Side-chain replacements in a minibinder against a thioesterase domain-containing protein

The target is a thioesterase domain-containing protein from Mesangiospermae.

Target sequence: MDLESVKRYLETGGYEEDKNASTIEKMPLRFFERFIMQGLHIDLIEPGRVVCSMKVPPRLLNGGNFLHGGATATLVDLVGSAAIFTVGAPATGVSVEINVSYLDAAFADEEIEIEARVLRVGKAVGVVSVELKKKKTGKIIAQGRHTKYLAVPSKL

Starting binder sequence: SGLRLIITATIYLSNDPDDDFENIMRVFDAVDRAMRRSADALAADGDNDDAEFVFILTLIDEDGNVVTLTFNFSPAFLRILRENS

Predicted starting complex, target first:
């Protein structure tokens, strides 16, 4: 397992990386993920678990001055995929379902923690959970469940 | 026992991930505006602080593969959204 490849994936959102990094250089380019992920700190990468933190920046705020719901969804997708990547499955596997529950808001300058855990990785299907919480209090902001099809077929 | 509003949308994905992201964000912004208006209307009615929103987004790629995304917006979240608009 190459944890440095997972780290580079998170730091760039899969956008522009070492050209010799074969697996992550082929990830879909996501202009918005790179813009969102600027300022994301990686606290832990281990097999089946990734923890990141971020101070909510002004650029990710909605009109109510708290973290945009789309930014939350993107963090669930991206950090959850990184966790699957830590156990050797492709980070670009085909999602089957993403379920996000929005429970609280994170306002400007609050620090949040994003924790992704692999719940199960079988031959064909992987399931991860992703939780966002306020780092200072532990109050849960959002909970996501991400189911991916791991055997990405050729076109057919 | 509150009112539960379900909003659905379908996006056909392209070969360009940046365009796909823009379309998804545009839909998300429209849903956010709809939720704010509905939350305001329910608060004005005076008795339904337990309302929930569920947004179901279906993504279909060029090969016909389907991904379902479900976004559940709790009553507590909707109250925050209303109070901070």
């Amino acid at each position: 397992m190459d944890l440095e490849s997972v780290k580079r994936y998170l730091e760039t959102g899969g956008y522009e990386e070492d050209k010799n990094a074969s697996t992550i250089e082929k990830m879909p380019l996501r202009f918005f993920e790179r813009f969102i992920m600027q300022g994301l700190h990686i606290d832990l990468i281990e097999p089946g678990r990734v923890v990141c933190s971020m101070k909510v920046p002004p650029r990710l705020l909605n009109g109510g001055n708290f973290l945009h719901g789309g930014a939350t969804a993107t963090l669930v997708d991206l950090v959850g995929s990184a966790a699957i990547f830590t156990v050797g499955a492709p980070a670009t596997g085909v999602s089957v379902e993403i379920n996000v529950s929005y429970l609280d808001a994170a306002f400007a300058d609050e620090e949040i923690e994003i924790e992704a855990r692999v719940l199960r990785v079988g031959k064909a299907v992987g399931v991860v959970s992703v939780e966002l919480k306020k780092k200072k209090t532990g109050k849960i902001i959002a909970q996501g469940r991400h189911t991916k099809y791991l055997a990405v077929p050729s076109k057919l | 026992s509150g009112l539960r509003l379900i909003i659905t949308a379908t996006i056909y994905l392209s070969n360009d991930p940046d365009d796909d992201f823009e379309n998804i964000m545009r839909v998300f912004d429209a849903v956010d505006r709809a939720m704010r208006r509905s939350a305001d209307a329910l608060a004005a009615d005076g008795d339904n602080d337990d309302a929930e929103f569920v947004f179901i987004l279906t993504l279909i790629d060029e090969d016909g593969n389907v991904v379902t995304l479900t976004f559940n917006f709790s009553p507590a979240f909707l109250r925050i959204l209303r109070e901070n608009s």

All structures and effects on binding described here are computed predictions, not experimental measurements.

Trial 1. The starting binder is the first baseline. Ile80Phe enlarges a side chain in its second helix that rests against target Phe66, Asp104 and Ala105. The variant is expected to be a far weaker binder. Phe80 reaches target Phe107 but leaves Asp104, while binder Asn84 loses target Gly64 and Phe107. The rigid ring probably crowds its neighbour one helical turn away.

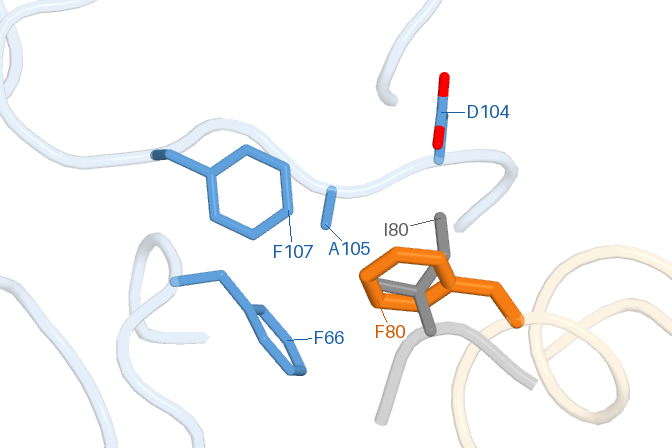
Ile80Phe, with the old side chain in gray, the new one in orange, and target Phe66, Asp104, Ala105 and Phe107 in blue. Only one of the repeated predictions is pictured each time, with dashes for its possible hydrogen bonds; only those that persist from model to model count as bonds in the text.

Trial 2. Arg36Lys keeps a positive charge at a site in the binder's first helix that only grazes target Asn62, Gly63 and Gly64. By the score, little changes, and the baseline stands. Lys36 has no steady target partner, which suggests that arginine's light contact with this loop contributes little.

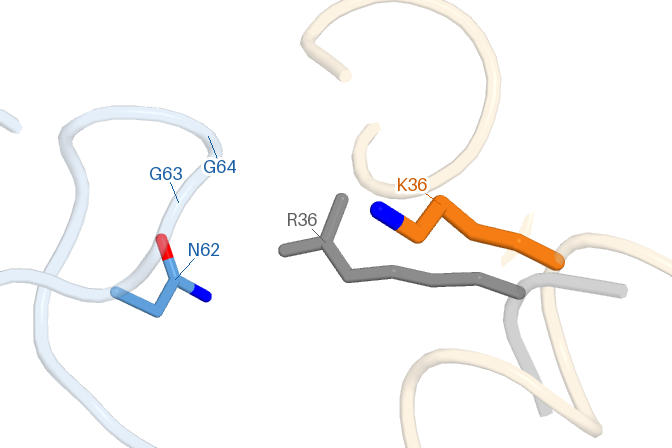
Arg36Lys beside target Asn62, Gly63 and Gly64.

Trial 3. Met25Leu puts a shorter, branched side chain in the first helix, where methionine lies against target Phe32 and His68. The result is inferior by the score, so Met25 stays. Leucine loses Phe32 and only brushes His68. Both residues are hydrophobic, but methionine's length and flexibility seem better suited to spanning this gap.

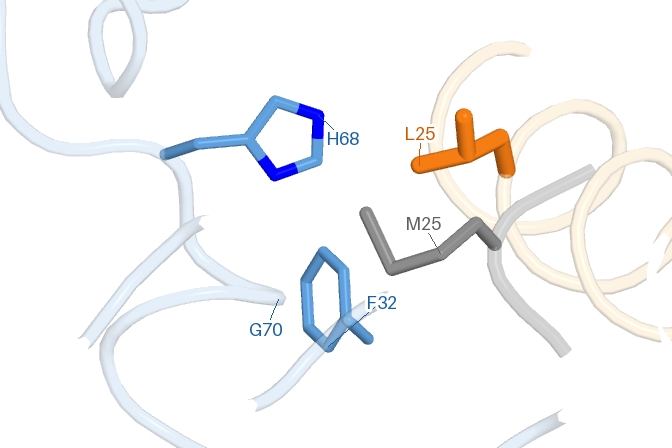
Met25Leu with target Phe32, His68 and Gly70.

Trial 4. Ala41Leu adds bulk at a first-helix position with no lasting target contact. Predicted binding is about the same, and alanine is retained. Leucine also fails to engage the target, although binder Val67 gains contact with target Val96. Extra hydrophobic surface presumably offers little when it has no partner.

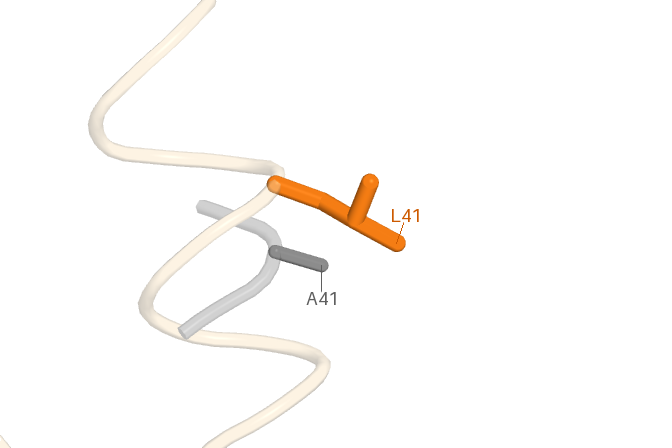
Ala41Leu, with no target residue close enough to be drawn.

Trial 5. Phe21Glu replaces a first-helix ring that contacts target Phe32 with an acidic side chain. The variant is level with the baseline by the score and is not kept. Glu21 and binder Met25 now meet target Phe31, and binder Asp20 hydrogen-bonds to target Thr23, while binder Phe71 loses target Val100. These gains and losses may offset one another.

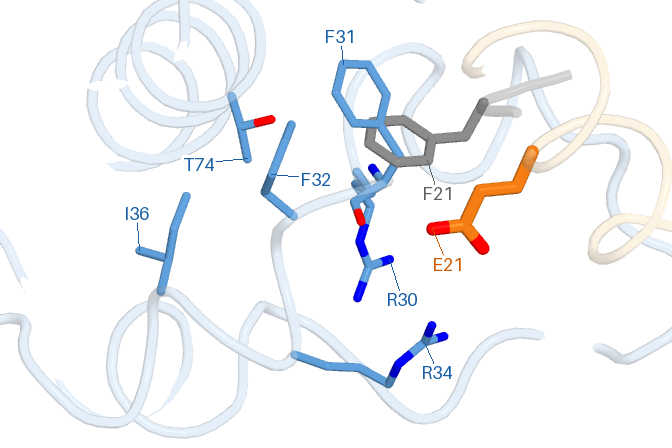
Phe21Glu among target residues including Arg30, Phe31, Phe32 and Arg34.

Trial 6. Leu81Val shortens a second-helix residue that leans on target Phe66. No real change in binding is expected, and Leu81 remains. Valine only skims Phe66; elsewhere, binder Phe77 gains target Ala105 and binder Asn84 loses target Gly64. Other residues of this helix also cover Phe66, which may explain the tolerance.

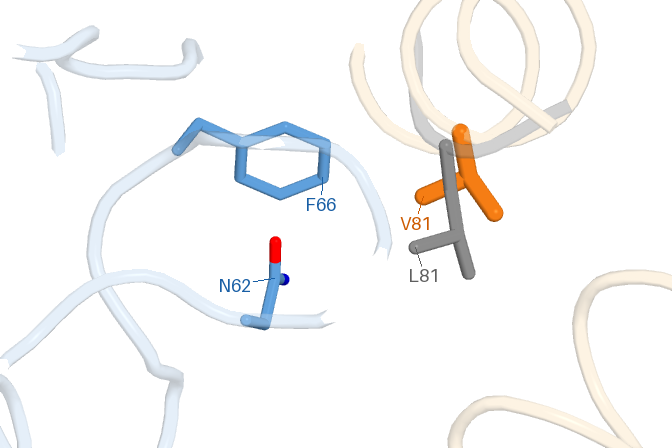
Leu81Val near target Asn62 and Phe66.

Trial 7. Thr68Val exchanges a hydroxyl for a methyl group in the binder's third strand, whose backbone here hydrogen-bonds to those of target Val96 and Ile98. The two designs are comparable by the score, so the baseline holds. Valine preserves the bonds, and binder Asp63 gains a salt bridge to target Lys155. Because the pairing uses main-chain atoms, another strand-favoring residue can plausibly serve equally well.

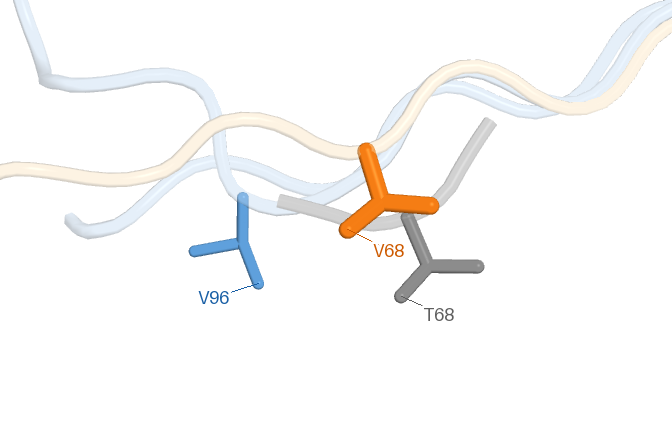
Thr68Val alongside target Val96.

Trial 8. Pro17Leu removes a proline in the first helix that touches target Pro28. The variant is expected to bind about as well as the baseline and is set aside. Leu17 meets target Arg30 instead, and binder Phe71 loses target Val100. One peripheral contact appears to substitute for another.

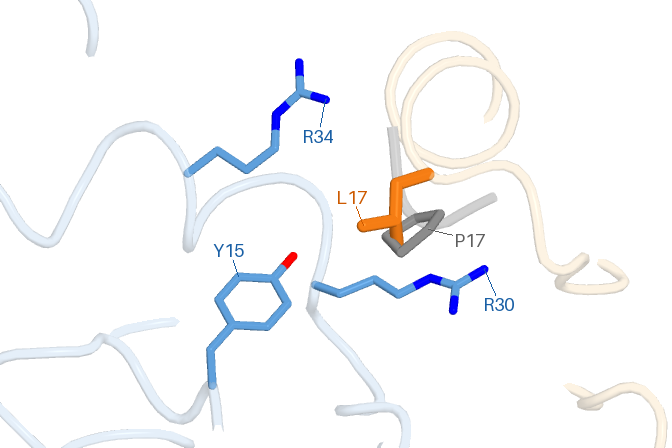
Pro17Leu with target Tyr15, Arg30 and Arg34, the old binder superimposed on the new pose.

Trial 9. Asn72Tyr alters a third-strand residue that hydrogen-bonds to target Asn99 and Ser101 and pairs its backbone with target Val100 and Tyr102. Predicted binding is essentially unchanged, and Asn72 stays. Tyrosine gives up the side-chain hydrogen bonds but keeps the backbone pairing and still rests on Ser101. As at binder position 68, the main chain seems to matter most.

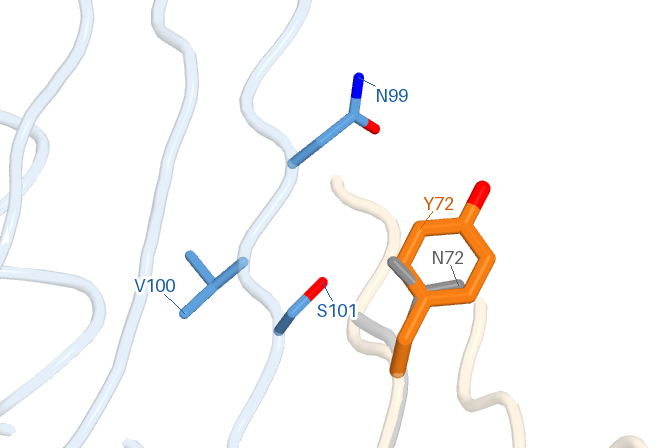
Asn72Tyr opposite target Asn99, Val100 and Ser101.

Trial 10. Asn84Glu brings a negative charge to the second helix, where asparagine contacts target Gly64, Phe66 and Phe107. A weaker binder is expected, and the replacement is dropped. Glu84 keeps Gly64 and Phe66 but loses Phe107, while binder Pro17 gains target Phe31. A carboxylate is costly to shield from water and may suit this aromatic patch less than a neutral amide does.

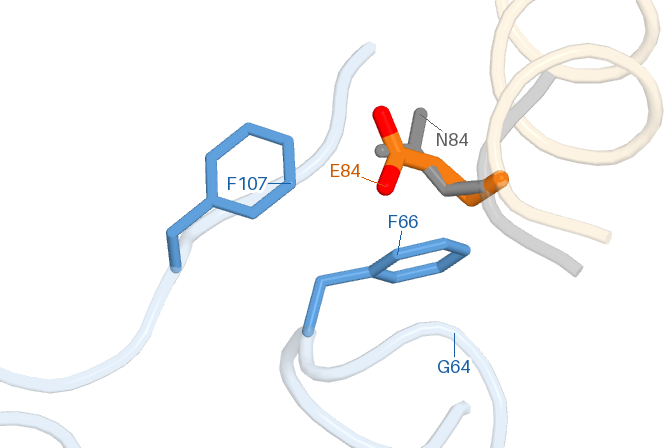
Asn84Glu with target Gly64, Phe66 and Phe107.

Trial 11. Asp63His changes a binder loop residue in marginal contact with target Lys155. The outcome is a near tie by the score, leaving the baseline in place. His63 lies against target Ser22 instead. Probably neither contact contributes much to the interface.

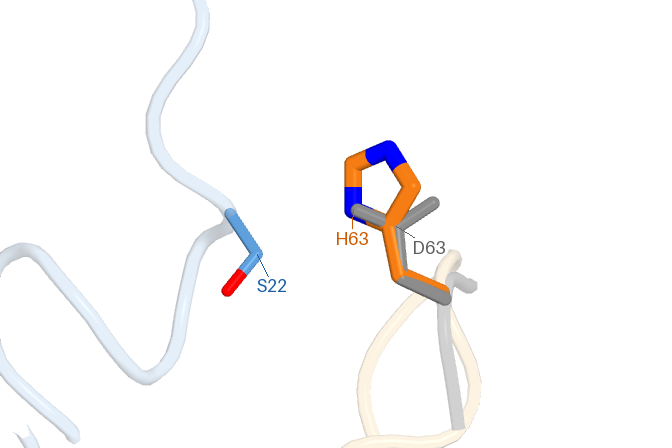
Asp63His near target Ser22, the old binder superimposed on the new pose.

Trial 12. Phe71Ile places a smaller, branched residue in the third strand, where the ring touches target Ala73, Val100 and Tyr102. This variant is superior by the score and becomes the baseline. Ile71 retains Val100 and Tyr102 but not Ala73; binder Ile24 gains target Phe32, and binder Asn84 loses target Gly64. Isoleucine favors strand geometry and may let the surfaces settle together more comfortably, though the contacts alone do not establish this.

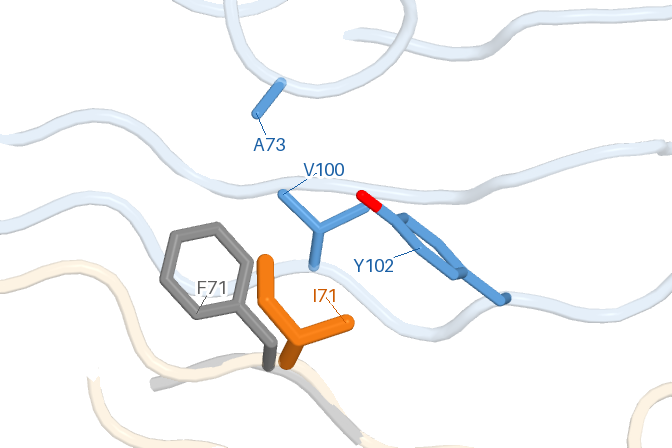
Phe71Ile with target Ala73, Val100 and Tyr102.

Trial 13. On the baseline carrying Ile71, Asp32Leu makes a first-helix residue hydrophobic where it lightly touches target Asn62. The variant is far inferior by the score and is discarded. Leucine touches Asn62 just as lightly, while binder Pro17, Leu59 and Val67 gain target Phe31, Leu29 and Pro28, respectively. These contacts do not explain so large a loss; perhaps the site needs a polar side chain.

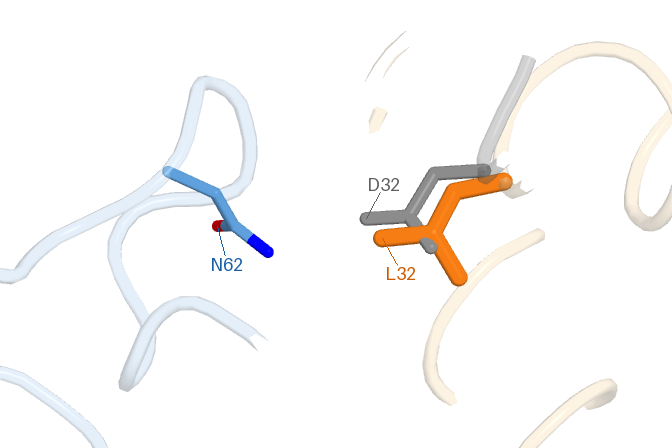
Asp32Leu beside target Asn62.

Trial 14. Phe28Lys substitutes a flexible, charged side chain for a first-helix ring that, in this baseline, sits against target His68, Gly69, Gly70 and Tyr102. A much weaker binder is predicted, so Phe28 stays. Lys28 contacts only target Asn62 and His68, the binder shifts on the target, and binder Val67 gains target Ile98. Glycines leave their backbone accessible to a broad ring, and lysine is probably a poor cover for that surface.

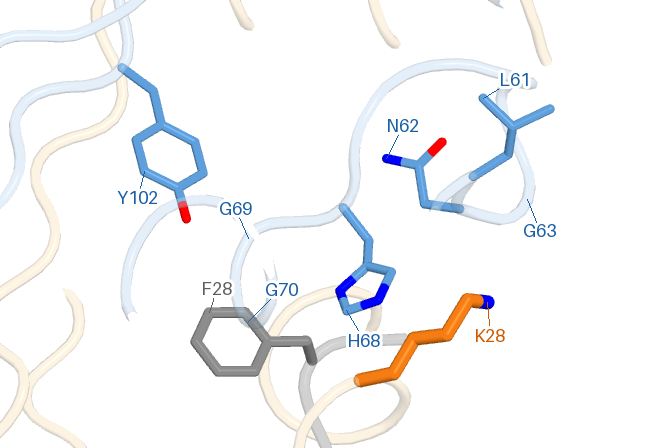
Phe28Lys among target residues including Asn62, His68, Gly69, Gly70 and Tyr102.

Trial 15. Asp18Glu lengthens a first-helix residue that forms a salt bridge with target Arg34 and touches target Phe35. Expected binding stays about the same, as does the baseline. Glu18 holds no steady target contact despite keeping the charge. Exposed salt bridges compete with water, which may be why losing this one costs so little.

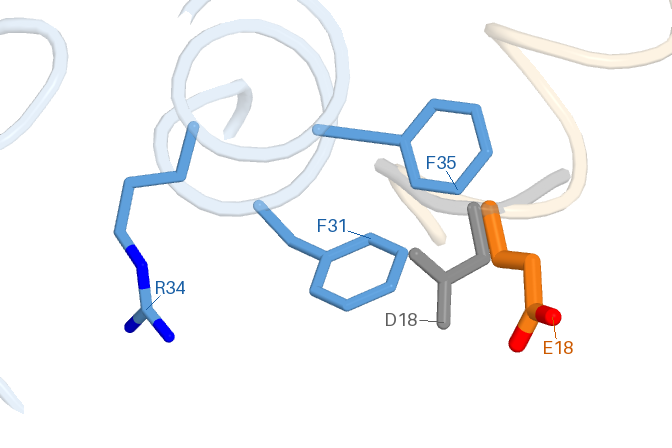
Asp18Glu with target Phe31, Arg34 and Phe35.

Trial 16. Val67Leu extends a third-strand side chain that contacts target Ser95. The variant is expected to be a stronger binder, and Leu67 joins Ile71 in the baseline. Leucine keeps Ser95 and also reaches target Val96, Glu97 and Ile98. Its added length likely covers more of the target strand, reinforcing the adjacent backbone pairing.

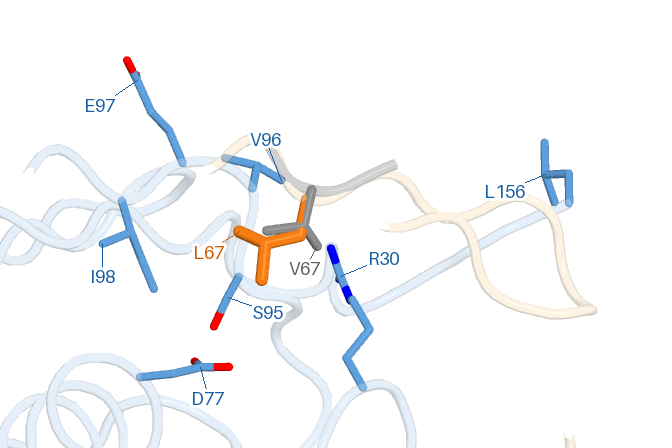
Val67Leu with target residues including Ser95, Val96, Glu97 and Ile98.

Trial 17. Met35Glu introduces a charge at a first-helix position that has no steady contact with the target. By the score the result is far superior, and it becomes the baseline. Glu35 itself only grazes target Gly69 and Tyr102, but the binder repositions. Its Phe21 gains target Phe31, its Phe28 trades target Gly69 for Ile36 and Ala71, and its Met25 leaves target His68 and Gly70. The benefit may come from this reseating of the helix, although glutamate's own contacts do not explain why it happens.

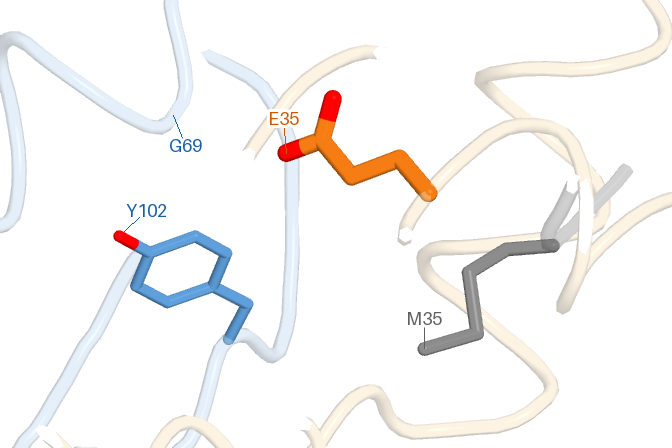
Met35Glu near target Gly69 and Tyr102.

Trial 18. Phe28Trp enlarges the ring that now nestles among target Ile36, His68, Gly70 and Ala71. The variant is on a par with the baseline by the score and is not carried forward. Trp28 keeps those partners, adds target Leu60, and hydrogen-bonds to target Thr74 and the Gly70 backbone. Taken with Phe28Lys, this suggests that aromatic coverage is what matters here; the cost of fitting a larger ring may cancel the added interactions.

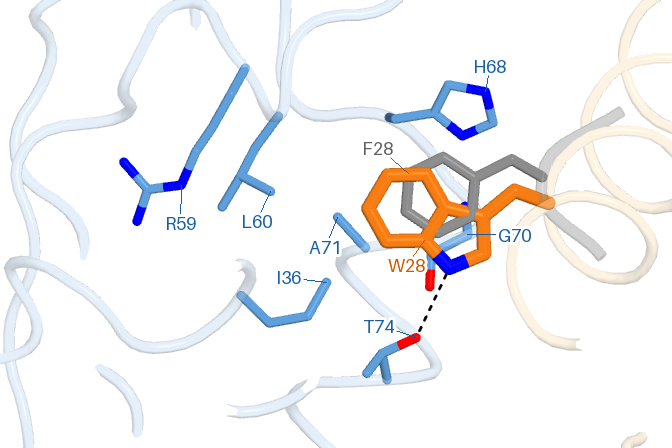
Phe28Trp among target residues including Ile36, Leu60, His68, Gly70, Ala71 and Thr74.

The best design of the series is that of trial 17, which combines Phe71Ile, Val67Leu and Met35Glu. It is expected to be a far stronger binder than the starting design, and its interface is predicted with confidence.

Final binder sequence: SGLRLIITATIYLSNDPDDDFENIMRVFDAVDRAERRSADALAADGDNDDAEFVFILTLIDEDGNVLTLTINFSPAFLRILRENS

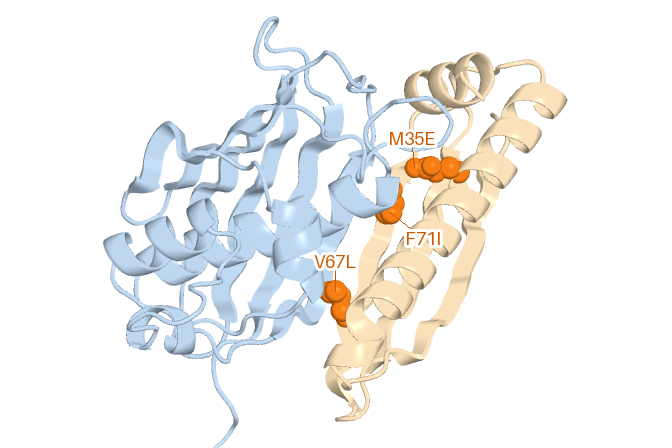
The whole final complex, with the target in pale blue, the binder in pale orange, and the changed side chains Glu35, Leu67 and Ile71 as orange spheres.

The predictions favor a binder built around strand pairing, with binder positions 68, 70, 72 and 74 hydrogen-bonding through their backbones to target Val96, Ile98, Val100 and Tyr102. Positions 68 and 72 tolerate the alternative side chains tried. The neighbouring hydrophobic positions are more selective about shape: leucine is preferred to valine at 67, and isoleucine to phenylalanine at 71.

In the binder's first helix, they favor an aromatic residue at 28 against target His68 and Gly70, aspartate over leucine at 32, and glutamate over methionine at 35. Binder Asp20, Phe21 and Ile24 cover the target patch of Arg30, Phe31, Phe32 and Phe35 in the final model. In the second helix, hydrophobic Phe77, Ile80 and Leu81, together with neutral Asn84, cover the target surface around Phe66 and Phe107.

The predictions argue against lysine at binder position 28, leucine at 32, phenylalanine at 80, glutamate at 84 and, at least in the starting arrangement, leucine at 25. They also show that added contacts need not improve a design, and that positions with little direct contact, such as 32 and 35, can have large effects on predicted binding.